User: The target is a DUF6916 domain-containing protein from Pseudomonadota.

Target sequence: MLQQVHSRHFQPLLGQTGSLTLPDGSRLPVRFETLEETPRAKLPNIERMPFSVELNSLESTPFVDGLCELEVPELGKIEGVFVSRMPPMGRDPALGYFYIAFN

Starting nanobody, numbered sequentially along the chain: QWQLVESGGGLVQAGGSLRLSCTASGFTLRIAAMGWYRQTAGNEREWVALIIGGHFKLYADSVKGRFTISRDNAKNTVYLQMNSLKPEDTAVYYCTATEVDRRGYGTRYWGQGTPVTVSS

Backbone model:
Amino acid sequence: MLQQVHSRHFQPLLGQTGSLTLPDGSRLPVRFETLEETPRAKLPNIERMPFSVELNSLESTPFVDGLCELEVPELGKIEGVFVSRMPPMGRDPALGYFYIAFN
Amino acid sequence: QWQLVESGGGLVQAGGSLRLSCTASGFTLRIAAMGWYRQTAGNEREWVALIIGGHFKLYADSVKGRFTISRDNAKNTVYLQMNSLKPEDTAVYYCTATEVDRRGYGTRYWGQGTPVTVSS
Repeated sequence: MLQQVHSRHFQPLLGQTGSLTLPDGSRLPVRFETLEETPRAKLPNIERMPFSVELNSLESTPFVDGLCELEVPELGKIEGVFVSRMPPMGRDPALGYFYIAFN
Repeated sequence: QWQLVESGGGLVQAGGSLRLSCTASGFTLRIAAMGWYRQTAGNEREWVALIIGGHFKLYADSVKGRFTISRDNAKNTVYLQMNSLKPEDTAVYYCTATEVDRRGYGTRYWGQGTPVTVSS
């Protein structure tokens, strides 16, 4: 399933709000901020162009890292998405800032 | 008992190179990501590089083009090749690893750090 996910599936979500389903089943409201293809991450045996998605929460959260679910256009629910928390880097420290890599 | 053991730090002149390594042992579940942070005195830890799934590599802007992260999955060892070092790269470098359990929860673990000093 995750091998079928491409950067184009996230393009309609940029600048939009959505929901990240956390490992405990709870839902974290998020905004999809950045979509970037990363050719340097490409593996010789993998046809998909690697890409990353940055998102931030719309409320305070203790979530750091884990496997999450989210909805994307065309494919619907995608599961087993590893989400990793990044530092605020000068942004509102009360919110969560997250990174997803698809390779 | 889990361990993250860093090595390769030291003193180097500006323009020089160092290679850090960090070996993860004692983990029983999948290590989904490994990476490097650094910390200077009086400041918060700063992200440097992350490798996800053994191949997807991410870098802080301050190190792009100079640092390379890589992982040997068979040895559960992550490396940070640091080239064109600057005095501003002086810091204690910390290895991280994220283990994911069967429920999908990640736990981020930290090494004890390896000091790097870049002299001008």

Reply: Every structure and binding outcome here is predicted by computation, and none is measured.

User: What happens if the binder's alanine 33 goes to tyrosine and glycine 104 to serine?

Reply: Ala33 in CDR1 rests against the target's Phe82, and Gly104 in CDR3 forms a main-chain hydrogen bond with the target's Leu67. Predicted affinity decreases sharply, so the starting design remains the running best. No reliable binding pose emerges. Tyrosine may be too large to fit beside Phe82, but this candidate cannot separate the two mutations.

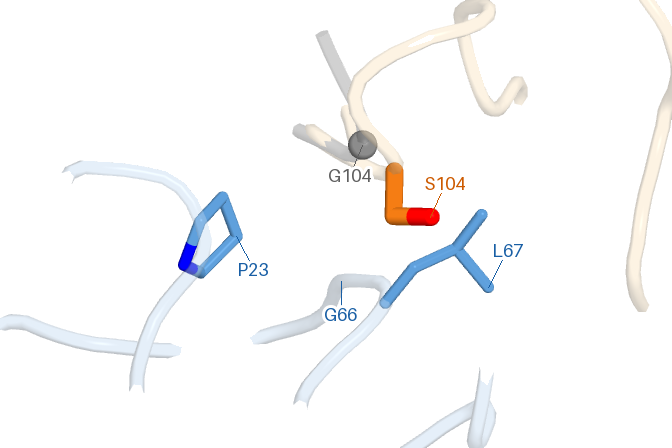
Glycine 104 to serine is overlaid on the earlier design's pose, with the old residue in gray, the new in orange and target Pro23, Gly66 and Leu67 in blue. Only one of the repeated predictions is pictured each time, with dashes for its possible hydrogen bonds; the text goes by what most predictions agree on, which may be fewer bonds.

User: What about histidine 55 to asparagine?

Reply: His55 in CDR2 lies against the target's Leu43. The mutation is predicted to boost binding greatly, and this candidate becomes the running best. Asn55 hydrogen-bonds to the target's Ala41 backbone and to its Asn103. The compact amide probably reaches these polar partners at a geometry the histidine ring cannot match.

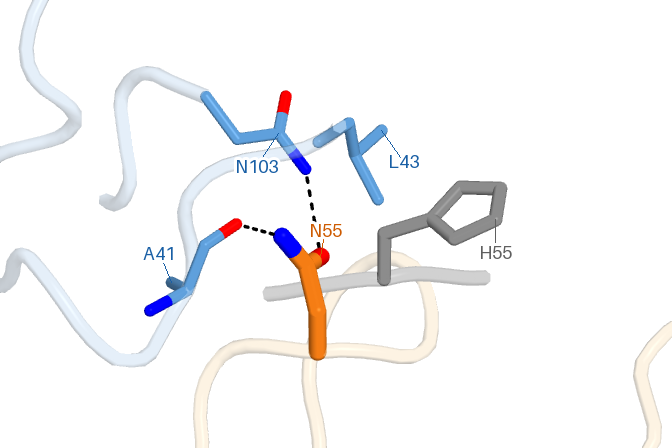
Histidine 55 to asparagine is shown with target Ala41, Leu43 and Asn103.

User: How do glycine 54 to proline and leucine 58 to phenylalanine fare together?

Reply: Both sit in CDR2, where Gly54 has no lasting contact with the target and Leu58 touches target Tyr99. Predicted binding is improved, and both mutations are carried forward. Pro54 meets the target's Leu43, while Phe58 covers its Ser52 as well as Tyr99. Proline may stiffen the loop while adding nonpolar contact, and a flat ring may suit the neighboring tyrosine, but neither mutation can take the credit alone.

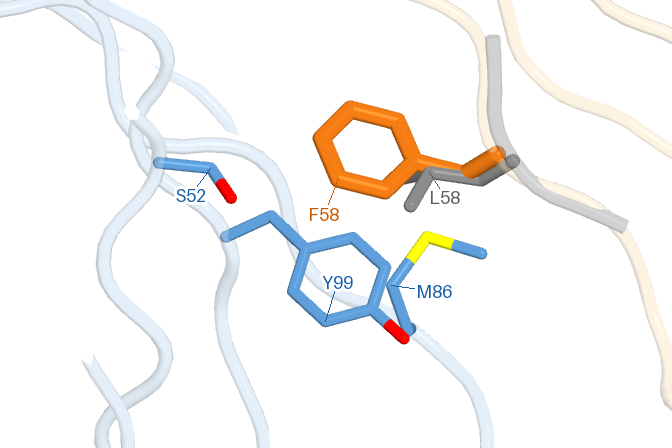
Leucine 58 to phenylalanine is shown with target Ser52, Met86 and Tyr99.

User: And threonine 98 to asparagine?

Reply: Thr98 in CDR3 hydrogen-bonds to the target's Asp65 and nestles against both that residue and Phe82. The mutation is predicted to destabilize the complex severely, so threonine stays. The binder can no longer be placed with confidence. Threonine offers a hydroxyl for the acid and a methyl for the ring, a combination that asparagine probably cannot replace.

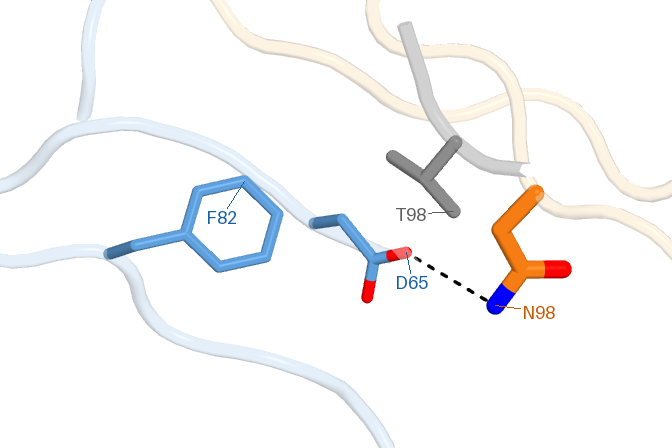
Threonine 98 to asparagine appears beside target Asp65 and Phe82.

User: What does tyrosine 105 to arginine do?

Reply: Tyr105 in CDR3 lies across the target's Pro23 and Asp24. Arginine is expected to reduce affinity substantially and is not kept. It only grazes target Pro23, Asp65 and Gly66, and the binder's Asn55 loses its packing against target Ala41. Aromatic rings often stack well on proline, and a flexible, charged chain seems a poor substitute even with acidic residues nearby.

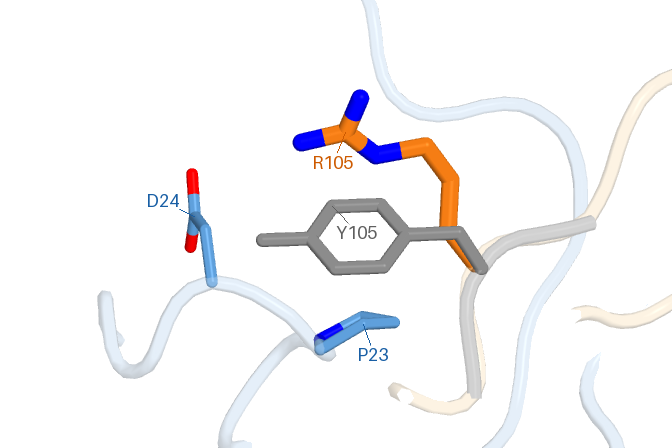
Tyrosine 105 to arginine is drawn with target Pro23 and Asp24.

User: Suppose the mutation is asparagine 55 to phenylalanine?

Reply: Asn55 sits against the target's Ala41 and hydrogen-bonds to that residue's backbone and to target Asn103. Predicted affinity decreases steeply, leaving the running best as it is. Phe55 makes nonpolar contact with target Ala41 and Leu43, but its ring cannot supply the hydrogen bonds. This suggests that polar pairing matters more here than covering surface.

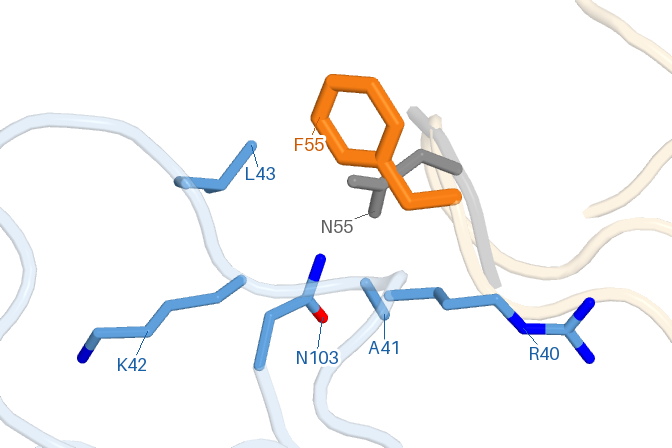
Asparagine 55 to phenylalanine is shown among target Arg40, Ala41, Lys42, Leu43 and Asn103.

User: How about phenylalanine 58 to tryptophan?

Reply: Phe58 rests on the target's Ser52 and Tyr99. With tryptophan, predicted binding is reduced, so phenylalanine remains. Trp58 touches the same residues, but the binder's Asn55 loses its hydrogen bond to target Asn103. The larger ring may nudge CDR2 enough to disturb a contact elsewhere in the loop.

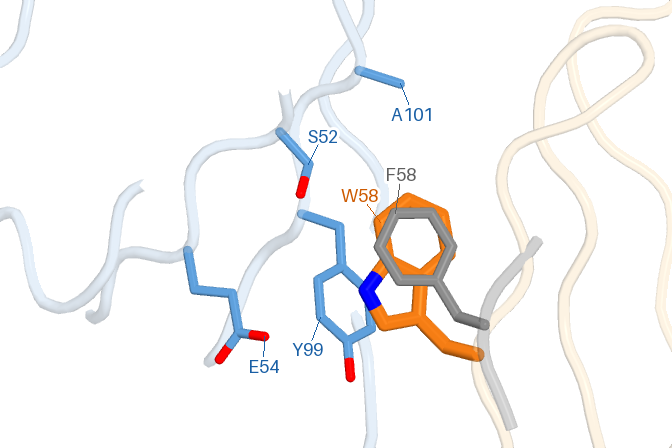
Phenylalanine 58 to tryptophan appears with target Ser52, Glu54, Tyr99 and Ala101.

User: What comes of alanine 33 to phenylalanine?

Reply: The small side chain of Ala33 meets the target's Phe82. This mutation is predicted to diminish binding drastically and is set aside. There is no convincing arrangement for the complex, just as with the candidate carrying tyrosine here. Since nothing else changes this time, a lack of room for a ring at position 33 becomes the likely explanation.

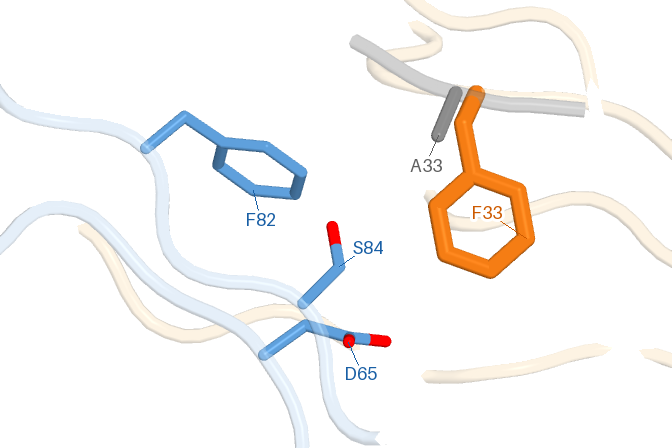
Alanine 33 to phenylalanine is drawn with target Asp65, Phe82 and Ser84.

User: What if asparagine 55 to aspartate is paired with tyrosine 105 to asparagine?

Reply: Asn55 hydrogen-bonds to the target's Ala41 backbone and Asn103, while Tyr105 covers its Pro23 and Asp24. Predicted binding is greatly reduced, and neither mutation is kept. Asp55 merely brushes target Arg40 and Ala41, and Asn105 scarcely reaches target Pro23 and Asp65. Lost hydrogen bonds and lost ring packing could both contribute, in proportions this candidate leaves open.

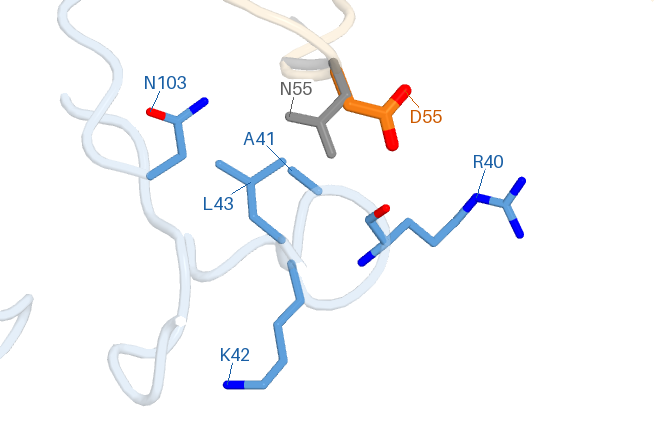
Asparagine 55 to aspartate is shown among target Arg40, Ala41, Lys42, Leu43 and Asn103.

User: And threonine 98 to tyrosine?

Reply: Thr98 touches the target's Phe82 and hydrogen-bonds to its Asp65. Tyrosine is expected to reduce affinity by a wide margin, so the running best holds. There is no trustworthy pose from which to read contacts. Tyrosine retains a hydroxyl but carries it much farther from the backbone. Together with the asparagine result, this suggests the site depends on threonine's short, branched shape.

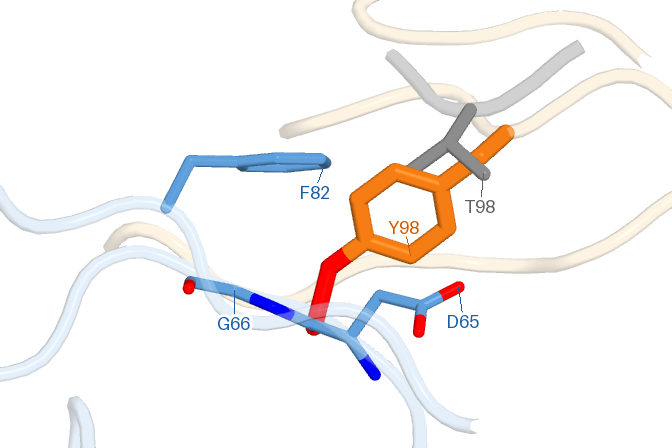
Threonine 98 to tyrosine appears beside target Asp65, Gly66 and Phe82.

User: How does phenylalanine 58 to asparagine compare?

Reply: The Phe58 ring spans the target's Ser52 and Tyr99. Predicted affinity decreases, and the mutation is dropped. Asn58 keeps contact with Tyr99 but loses Ser52. The binder's Ile52 and Phe56 now also touch Tyr99, while its Asn55 stops packing against target Ala41. The loop seems to resettle around the smaller residue without making up for the missing ring.

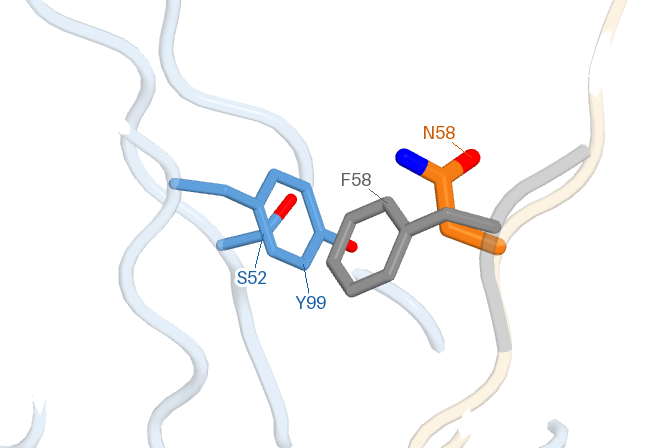
Phenylalanine 58 to asparagine is drawn with target Ser52 and Tyr99.

User: What is the effect of leucine 50 to alanine?

Reply: Leu50 in CDR2 makes only glancing contact with the target's Ser84, Met86 and Tyr99. Shortening it is predicted to destabilize the complex, so leucine stays. Ala50 has no persistent contact with the target. Leucine may fill space at the interface or support neighboring binder side chains, though its light contacts do not settle the reason.

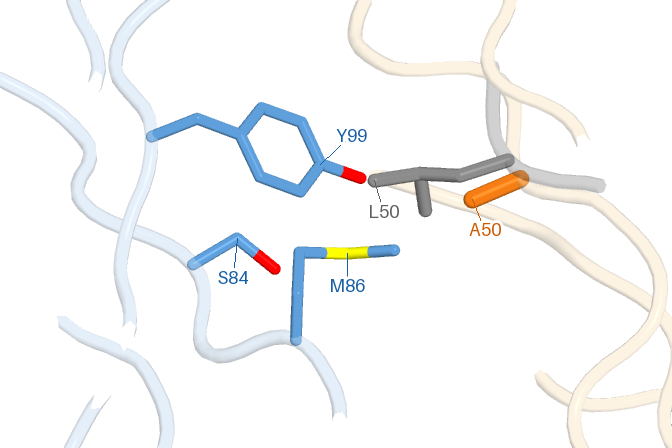
Leucine 50 to alanine is shown with target Ser84, Met86 and Tyr99.

User: How does phenylalanine 56 to leucine fare?

Reply: Phe56 in CDR2 is surrounded by the target's Thr38, Ala41, Pro50, Phe51, Ser52, Ala101, Phe102 and Asn103. Predicted affinity decreases dramatically, and phenylalanine is retained. The candidate has no dependable placement on the target. Leucine is also hydrophobic, so this pocket probably needs the size and flatness of the ring.

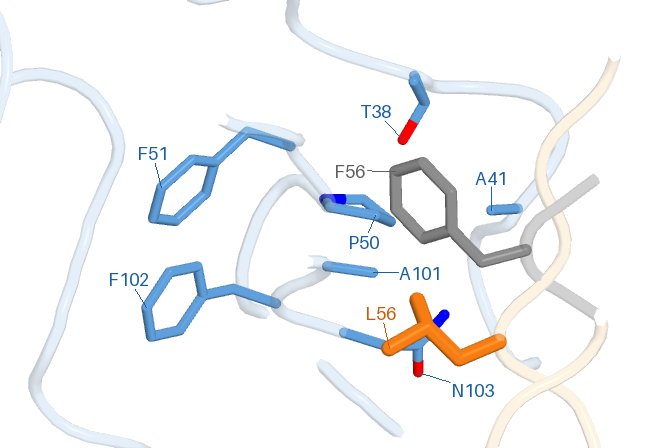
Phenylalanine 56 to leucine appears among target Thr38, Ala41, Pro50, Phe51, Ala101, Phe102 and Asn103.

User: What about arginine 30 to methionine along with phenylalanine 58 to tryptophan?

Reply: Arg30 in CDR1 just skims the target's Leu67, and Phe58 lies against its Ser52 and Tyr99. The pair is predicted to diminish binding and is not carried forward. Met30 makes no consistent contact, Trp58 rests only on Tyr99, and the hydrogen bond from binder Asn55 to target Asn103 disappears. Tryptophan alone also costs that bond, so it may account for the result, with no sign that methionine rescues it.

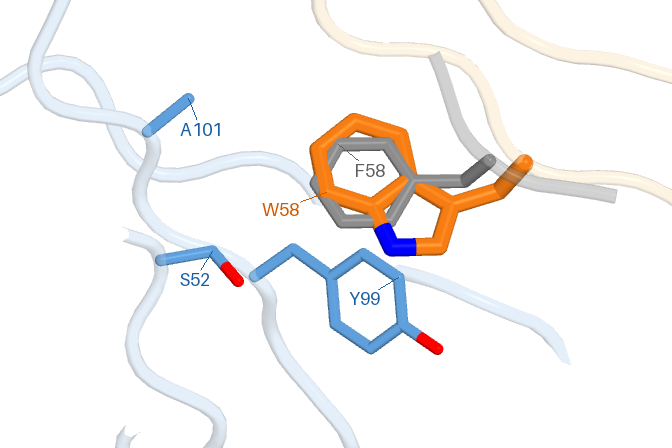
Phenylalanine 58 to tryptophan is drawn with target Ser52, Tyr99 and Ala101.

User: And lysine 57 to proline?

Reply: Lys57 in CDR2 makes no sustained contact with the target. Proline is expected to enhance affinity, and this candidate becomes the running best. Pro57 only brushes target Arg40 and Ala41, and binder Asn55 loses its packing against Ala41, so the contacts do not explain the gain. Proline may help hold the loop in its bound shape.

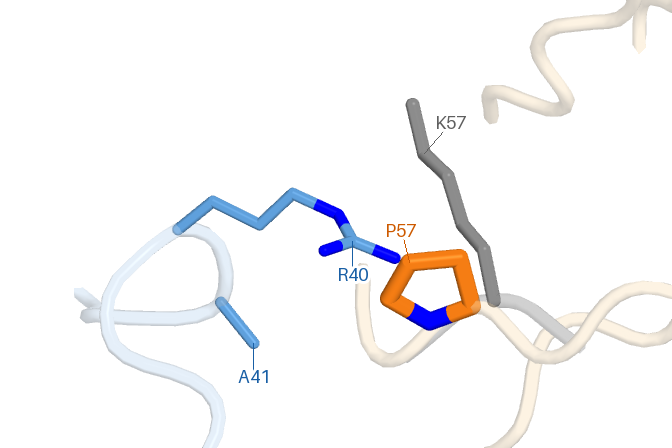
Lysine 57 to proline is shown with target Arg40 and Ala41.

User: What happens with phenylalanine 58 to serine plus tyrosine 105 to isoleucine?

Reply: Phe58 now covers the target's Ser52, Tyr99 and Ala101, and Tyr105 its Pro23 and Asp24. Predicted binding is sharply reduced, so both mutations are dropped. Ser58 keeps only Tyr99, and Ile105 grazes target Pro23 and Asp65. Binder Glu46 replaces Trp47 against target Met89, while binder Asn55 loses its hydrogen bond to target Ala41. Removing either ring could be responsible, and both probably contribute.

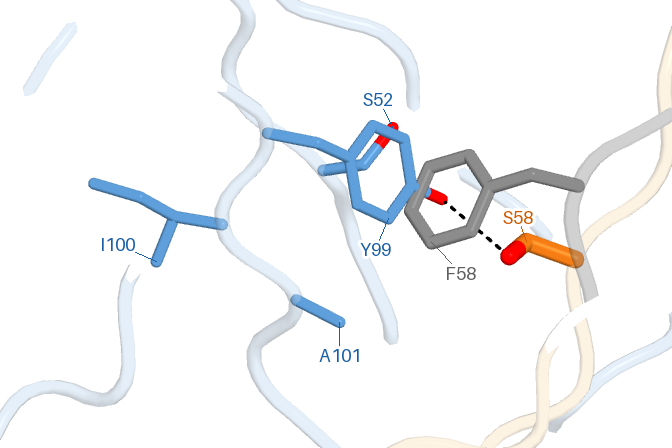
Phenylalanine 58 to serine appears with target Ser52, Tyr99, Ile100 and Ala101.

User: What does asparagine 55 to aspartate do on its own?

Reply: Asn55 touches the target's Leu43 and hydrogen-bonds to its Ala41 backbone and Asn103. Aspartate is predicted to destabilize the complex greatly and is not kept. Asp55 retains only the bond to Asn103. Although similar in size to asparagine, it cannot donate a hydrogen bond to a backbone carbonyl, and its charge may be costly to bury.

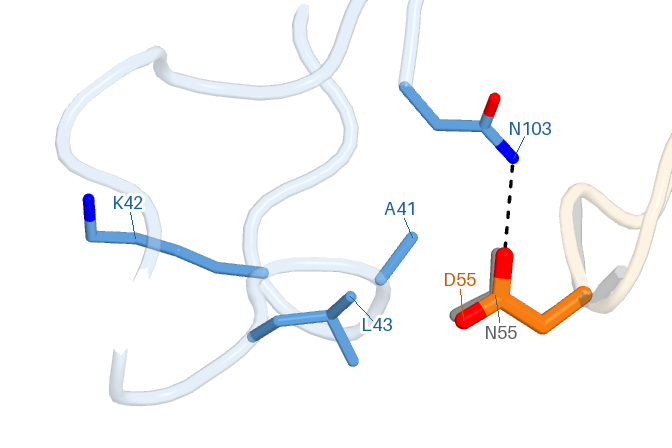
Asparagine 55 to aspartate is drawn with target Ala41, Lys42, Leu43 and Asn103.

User: Which candidate is best overall?

Reply: It combines glycine 54 to proline, histidine 55 to asparagine, lysine 57 to proline and leucine 58 to phenylalanine. Predicted binding is greatly improved over the start, and the interface is modelled with confidence.

Its sequence is: QWQLVESGGGLVQAGGSLRLSCTASGFTLRIAAMGWYRQTAGNEREWVALIIGPNFPFYADSVKGRFTISRDNAKNTVYLQMNSLKPEDTAVYYCTATEVDRRGYGTRYWGQGTPVTVSS

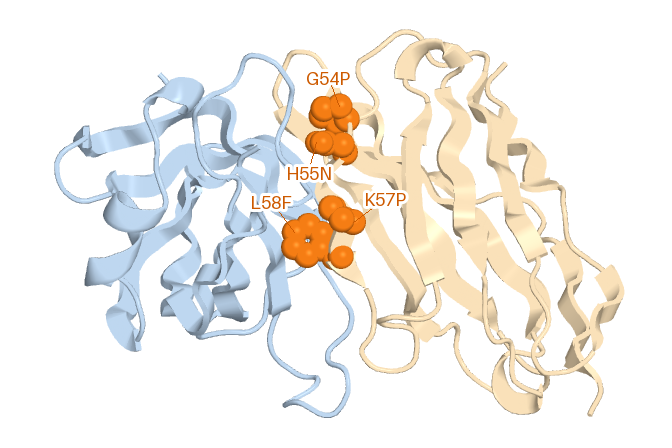
The whole complex is shown with the target in pale blue, the binder in pale orange and the side chains that differ from the start as orange spheres.

User: What does this target want from a binder?

Reply: In CDR2, the predictions favor Phe56 filling its pocket, a neutral amide at 55 pairing with target Ala41 and Asn103, and phenylalanine at 58 against target Tyr99. They also favor leucine over alanine at 50 and proline at 57, while Pro54 is supported only together with Phe58.

In CDR3, they favor a short, branched threonine at 98 beside target Asp65 and Phe82, and a tyrosine ring at 105 over target Pro23. Binder Ala32, Ala33, Ile52 and Val100 also surround target Phe82, Trp47 covers the target's Met86 region, Arg108 forms a salt bridge with target Asp65, and Gly104 and Gly106 pair with the target's backbone. Of these, only Ala33 is varied alone.

The predictions argue against rings at 33 or 98, aspartate or a ring at 55, tryptophan or small polar residues at 58, and giving up the rings at 56 or 105.